# Substitutions in a helical minibinder against bacterial ribosomal protein bS20

The starting design was a 90-residue minibinder that lay with its third helix against bS20, a protein of the bacterial small ribosomal subunit. All structures and outcomes here are computed predictions, untested by experiment.

Target sequence: MASSEEKRYQQSVKRHDRNQSVKSRLKTTIKKVIAATEAKDPAATETELRLAASELQKAGRKRILHPNTASRRVARLSRLVQKSKSAAVSA

Starting binder sequence: GVRRIDRRVRRLGRMIKRVARKVKRGEDVEGELEELMSMVIKLFKAIKEEAEKLKEEGDEDALMELMEIKGMLIILHQEFMRLIREAAAQ

The two are predicted to dock like this:
């Protein structure tokens, strides 16, 4: 009983740390997408978009982010990358 | 808020598209270009103010979302500047 409650507390702490790590990685990855679009680097932009979309979708499934928020942000990043790719091709 | 700014940036994008079609048709768009310029300026200011508010609140998730929206506005601003040059060339 007491061991079970302590184990549950330890699992809660571990989950919190994991969620903060996911959010930190997500912040970094999204910054890289934005930077790559500003640098007009299509290969880096596509790579970073795939990573960011995967992390956002995962966060939504795990309820680290609200699923509606995750979907909205994926859609926005996709539009941003698409406009960046169109500009690079036209140049 | 962040959602309202997002809607305004999306509306700006649609307006730029409509004006670009008018430029291709040779129509006079000086008034529309002035309106678009005012919108771009106001949106950058609104984003700056919202970022300060969110930073004070410690809302890191909203700040990241706002940074994404700013990225879109930067791209739209570049498109708008190209549109100005195209209109001036006619």
């Amino acid at each position: 009983m007491a061991s079970s409650e302590e184990k549950r507390y330890q699992q809660s702490v571990k989950r919190h740390d994991r969620n903060q790590s996911v959010k930190s990685r997500l912040k970094t990855t999204i910054k890289k997408v934005i930077a790559a679009t500003e640098a007009k680097d299509p290969a880096a932009t596509e790579t970073e978009l795939r990573l960011a979309a995967s992390e956002l979708q995962k966060a939504g499934r795990k309820r680290i982010l609200h699923p509606n928020t995750a979907s909205r942000r994926v859609a926005r990043l996709s539009r941003l990358v698409q406009k960046s790719k169109s500009a690079a091709v036209s140049a | 808020g962040v959602r309202r700014i997002d809607r305004r940036v999306r509306r700006l994008g649609r307006m730029i598209k409509r004006v670009a079609r008018k430029v291709k048709r040779g129509e006079d768009v000086e008034g529309e270009l002035e309106e678009l310029m005012s919108m771009v300026i106001k949106l950058f200011k609104a984003i700056k103010e919202e970022a300060e508010k969110l930073k004070e609140e410690g809302d890191e998730d909203a700040l990241m979302e706002l940074m994404e929206i700013k990225g879109m506005l930067i791209i739209l601003h570049q498109e708008f500047m190209r549109l100005i040059r195209e209109a001036a060339a006619q």

In helix 3, binder E60, D61, E65, E68 and E79 formed salt bridges with target lysines and arginines. Binder M64 and M67 covered the target surface from K27 to I34, while M72 and I75 lay against target L80 and K83. From helix 1, binder D6 paired with target R76.

## E65W

Bearing the E65W substitution, the binder was predicted to bind less strongly. Binder E65 had formed salt bridges with target R72 and R76, which a neutral, bulky tryptophan cannot replace. The variant could not be placed reliably on the target and was dropped.

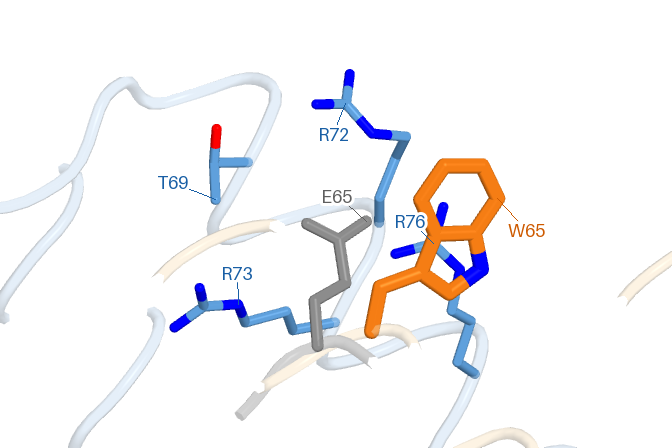
E65W beside target R72, R73 and R76, with the old side chain gray, the new one orange and target residues blue. Only one of the repeated predictions is pictured each time, with dashes for its possible hydrogen bonds; the description keeps to bonds found in a majority of the models.

## D6Q and E60Y

According to the structural model, D6Q with E60Y decreased binding. The pair removed the acids that bridged to target R76 and K27, respectively, and left the binding mode uncertain. Either loss could have been responsible, and neither substitution was kept.

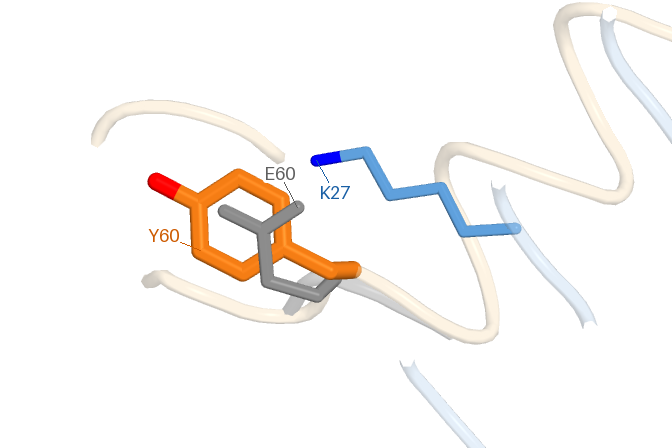
E60Y near target K27, overlaid on the earlier pose.

## D6H, I69T and M72K

Taken together, D6H, I69T and M72K were a predicted setback and were discarded. Binder D6 and I69 had both contacted target R76, and M72 had rested on target R79, L80 and K83. No dependable pose emerged, though a lysine among those positive residues was plausibly unfavorable.

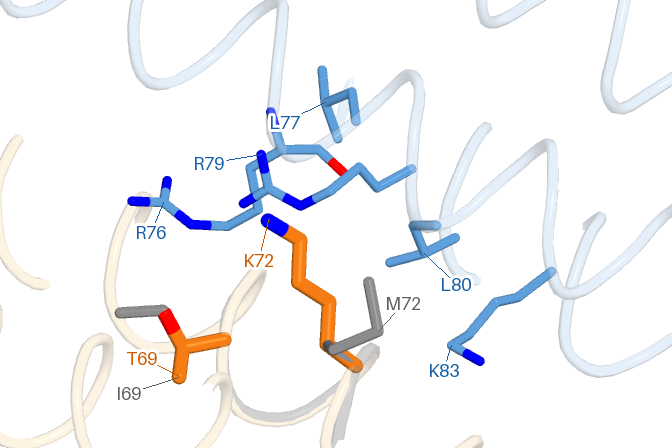
M72K and I69T near target R76, L80 and K83, overlaid on the earlier pose.

## M64F and E65Q

Of the starting design and the M64F/E65Q variant, the better predicted binder was the starting design. Phenylalanine replaced a flexible methionine that had touched target K27 and I30, and glutamine retained the shape of binder E65 without its charge. With the variant's placement unresolved, their effects could not be separated.

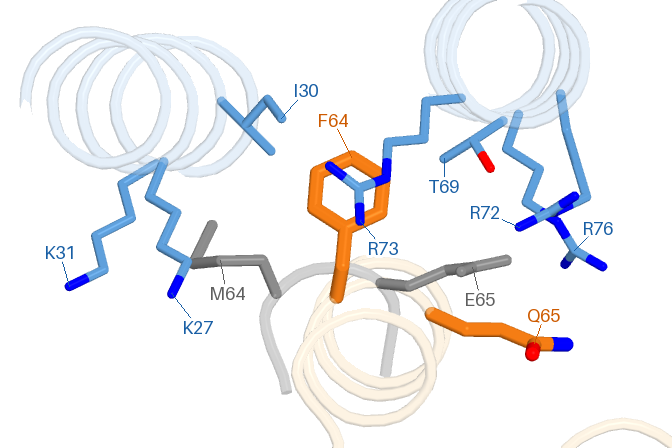
M64F and E65Q with target K27, I30, R72 and R76.

## R10A and E65R

Predicted binding strength for the R10A/E65R variant seemed lower than for the starting design, which was retained. R10A removed a positive charge near target R79, but E65R put one where target R72 and R76 had met an acid. That reversal probably outweighed any relief, although no clear pose was available to show it.

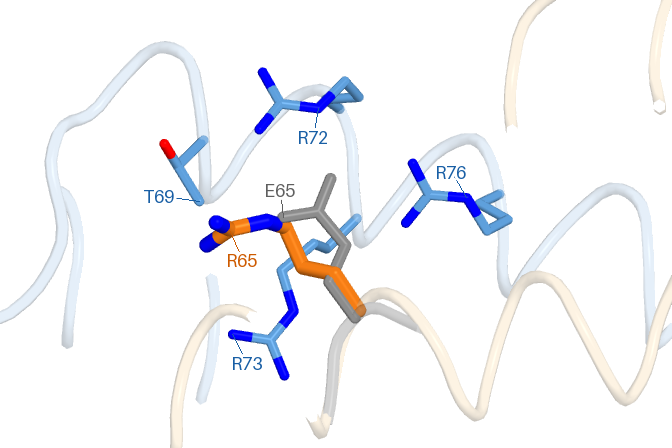
E65R near target R72, R73 and R76, overlaid on the earlier pose.

## M64L and E65N

With M64L and E65N, the binder was expected to bind less strongly, and the pair was set aside. Leucine preserved the hydrophobic character facing target K27 and I30, whereas asparagine gave up the charge beside the target arginines. The pose was again uncertain, as in every earlier variant lacking the acid at binder position 65.

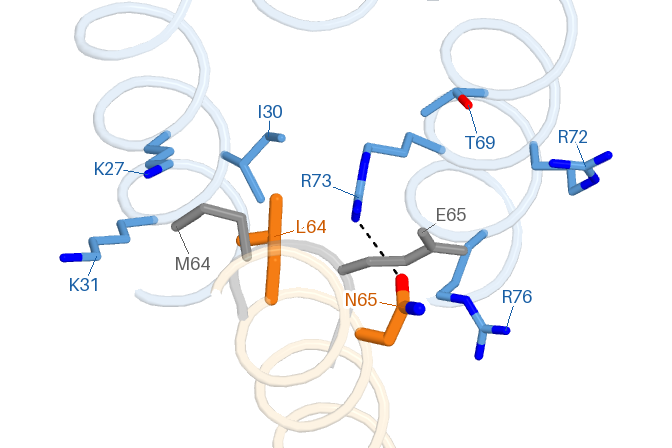
M64L and E65N with target K27, I30, R72 and R76.

## G71V

In the structural model, G71V greatly increased binding. The glycine, in binder helix 3, had only grazed target L80, whereas valine nestled against target V33, I34 and L80, apparently filling a hydrophobic gap. Binder I74 also reached target T37, and binder Q78 hydrogen-bonded to the T37 backbone and touched target K40, although binder M67 and I75 lost touch with target K31 and L80, respectively. This variant became the best design so far.

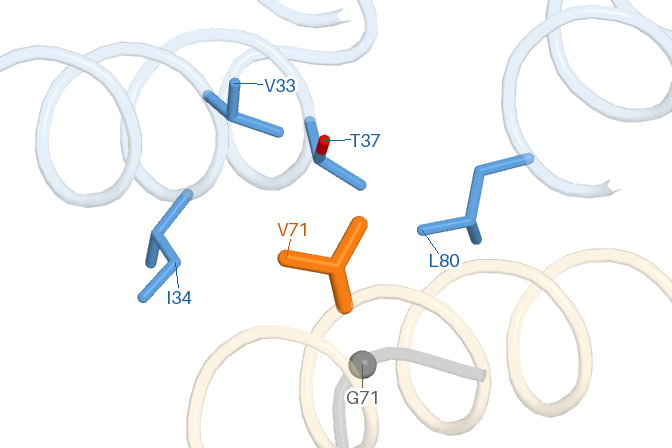
G71V among target V33, I34, T37 and L80.

## V71G and Q78M

The combination of V71G and Q78M was a large predicted setback and was not kept. It removed both the valine's hydrophobic packing and the amide that had bonded to the target T37 backbone, leaving no trustworthy pose. Given the effect of G71V alone, the return to glycine was the likelier cause.

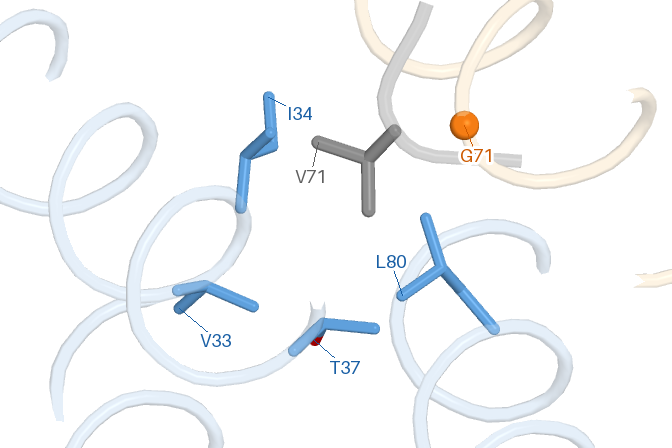
V71G with target V33, I34 and L80.

## K17Q and E68R

Between the K17Q/E68R variant and the best design so far, the model strongly favored the latter. Binder K17, in helix 1, had made no consistent target contact, but E68 had bridged to target R73 and R76 and lain against I30 and L77. Repulsion from the new arginine probably explained why no convincing pose was found.

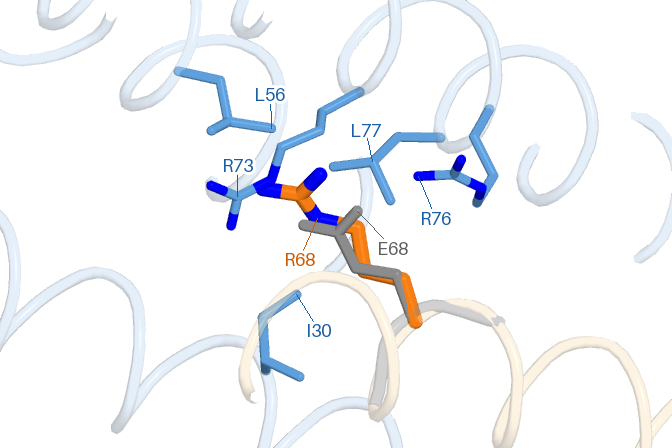
E68R near target I30, R73 and R76, overlaid on the earlier pose.

## Q78E

Computed binding for Q78E appeared weaker than for the best design so far, so glutamine stayed. Glutamate formed a salt bridge with target K40, but the hydrogen bond to the T37 backbone disappeared, as did contact between binder I75 and target T37. The new charge pair apparently did not repay those losses.

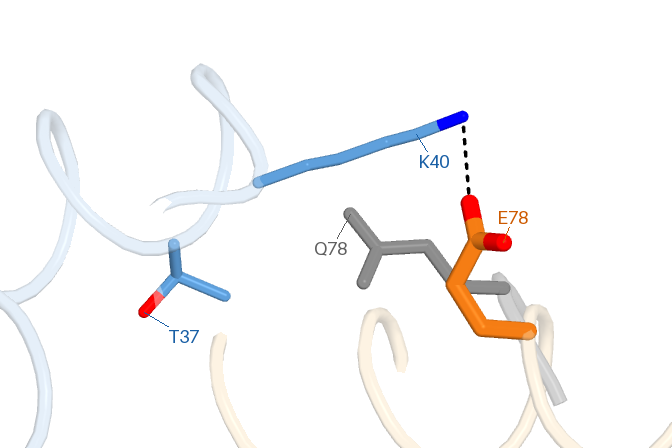
Q78E beside target T37 and K40.

## M64L

Carrying M64L alone, the binder was predicted to bind with about the same strength. Leucine still touched target K27 and exchanged I30 for L26, seemingly an even hydrophobic trade. The substitution was not adopted from this variant.

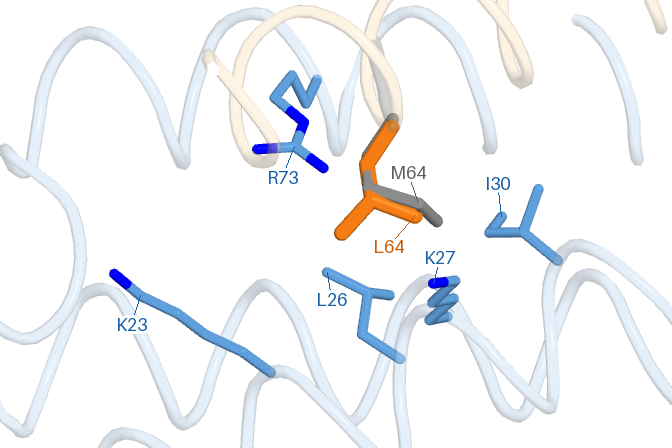
M64L with target L26, K27 and I30.

## M64L, E68D and Q78Y

According to the model, M64L, E68D and Q78Y together greatly increased binding. The binder shifted on the target, with L64 now against target K23, L26 and K27. The shorter D68 left target I30 and L77, bridged to R72 and R76, and made a hydrogen bond with R76 involving the backbone. Binder Y78 lay across target L80, K83, S84 and A87, a surface suited to a broad ring, instead of facing T37 and K40.

In helix 1, binder R3 moved away from the like-charged target R72, and D6 lost its bridge to target R76. No single substitution could be credited, and all three were carried forward.

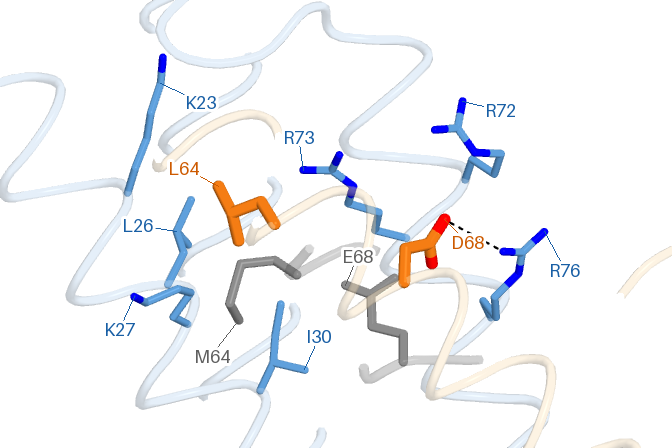
E68D and M64L with target K23, L26, K27, R72 and R76.

## D68F

D68F amounted to a large predicted setback, and aspartate was retained. Phenylalanine could not reproduce the salt bridges to target R72 and R76, and the variant had no well-defined pose. This arginine cluster appeared to need a compact negative partner more than added hydrophobic surface.

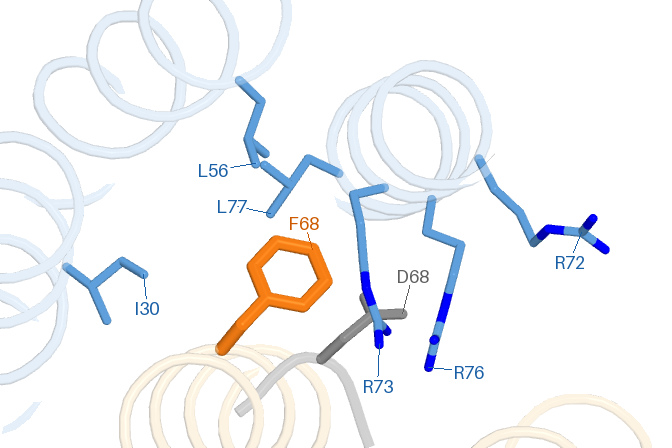
D68F with target R72, R73 and R76.

## L63E, L64F and E65Q

Of the L63E/L64F/E65Q variant and the best design so far, the latter was by far the better predicted binder. Binder E63 turned a packing contact with target K27 into a salt bridge, and F64 left target K23 while reaching I30, L65 and R73. Binder Q65, however, lost the bridges to target R72 and R73, and binder D68 also parted from R72. The lost charge pairing or the ring's bulk may have outweighed the added contacts.

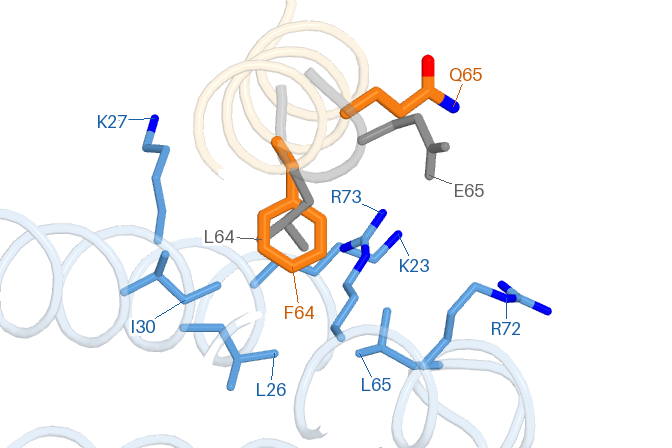
L64F and E65Q with target K27, I30, L65, R72 and R73.

## D68Y, M72R and I74Y

Predicted binding for the D68Y/M72R/I74Y variant was far weaker than for the best design so far, and it was discarded. It removed the acid paired with target R76, put arginine where methionine had touched that same residue, and enlarged a side chain that had fitted against target I34 and L80. Its pose was unresolved, but the result with D68F suggested that D68Y alone might have been enough to cause the decline.

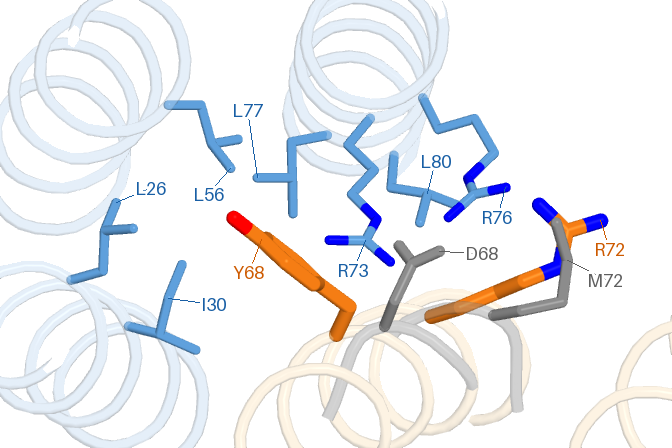
D68Y and M72R with target R73, R76 and L80.

## E65D

Bearing E65D, the binder had essentially unchanged predicted affinity, and glutamate was kept. Aspartate held the bridge to target R73 but not to R72, while binder I75 gained contact with target R76. Charge seemed to matter more here than length.

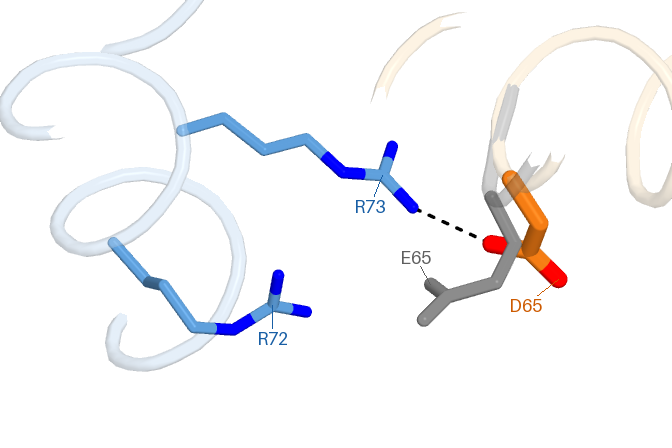
E65D beside target R72 and R73.

## L63E and M72D

In the model, L63E with M72D increased binding. Binder E63 and D72 preserved their predecessors' packing on target K27 and R76, respectively, and each added a salt bridge to its partner. Binder D68 switched from target R72 to R73, and binder E65 lost its bridges to both. Matching these basic residues with acids probably drove the gain, though neither substitution was tested alone. Both were carried forward.

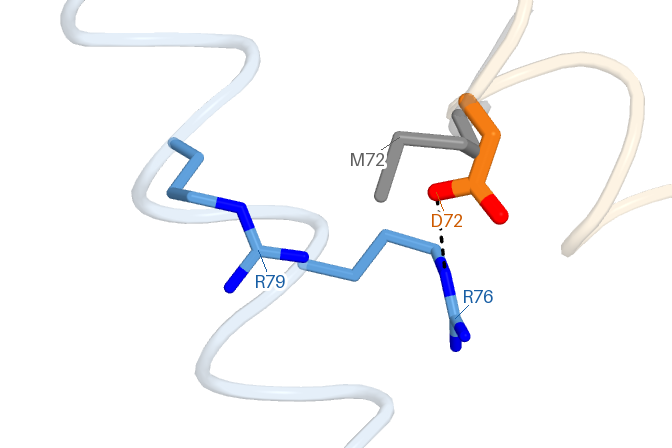
M72D near target R76 and R79.

## E32D

E32D was a neutral change in the predictions and was not adopted. Neither acid at this position in binder helix 2 made lasting contact with the target, consistent with the lack of effect.

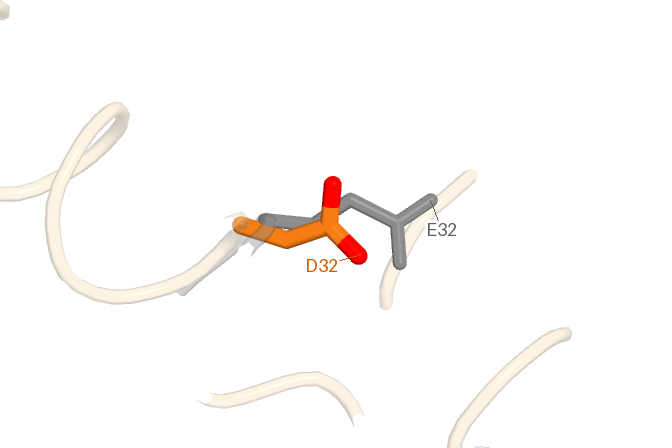
E32D, with no target residue close enough to be drawn.

## The final design and the target's preferences

The best design overall carried L63E, M64L, E68D, G71V, M72D and Q78Y. It was predicted to bind far better than the starting design, with a confidently modelled interface along helix 3.

Final binder sequence: GVRRIDRRVRRLGRMIKRVARKVKRGEDVEGELEELMSMVIKLFKAIKEEAEKLKEEGDEDAELELMDIKVDLIILHYEFMRLIREAAAQ

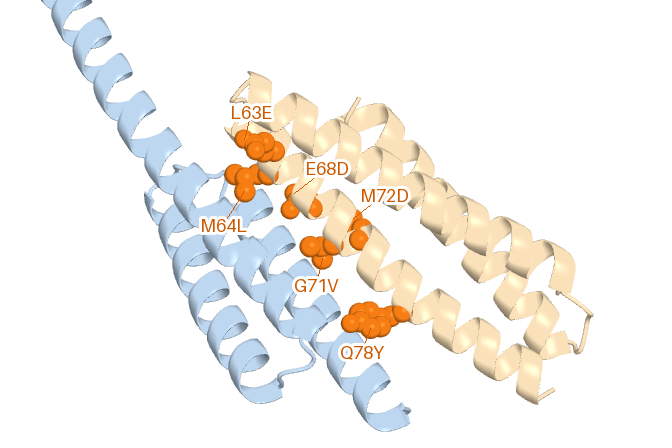
The final complex, with the target pale blue, the binder pale orange and side chains that differ from the start as orange spheres.

The predictions favored a helix offering acids to the target's basic residues and nonpolar side chains to the patches between them. Acids at binder positions 60, 61 and 63 met target K23 and K27, aspartates at 68 and 72 engaged target R73 and R76, and binder E79 paired with target K83. An acid was also preferred at binder position 65 in earlier designs, although its bridges were absent from the final one.

Valine at binder position 71, facing target I34 and L80, gave the clearest individual predicted gain. Around it, leucine or methionine suited position 64, binder M67, I74 and I75 supplied further packing, and Y78 covered target K83, S84 and A87. The predictions disfavored glycine at 71, aromatic or positive residues at 65 and 68, and combinations with a positive residue at 72. An added acid was not always favorable, as seen at binder position 78, where its salt bridge came at the cost of a hydrogen bond and nearby packing.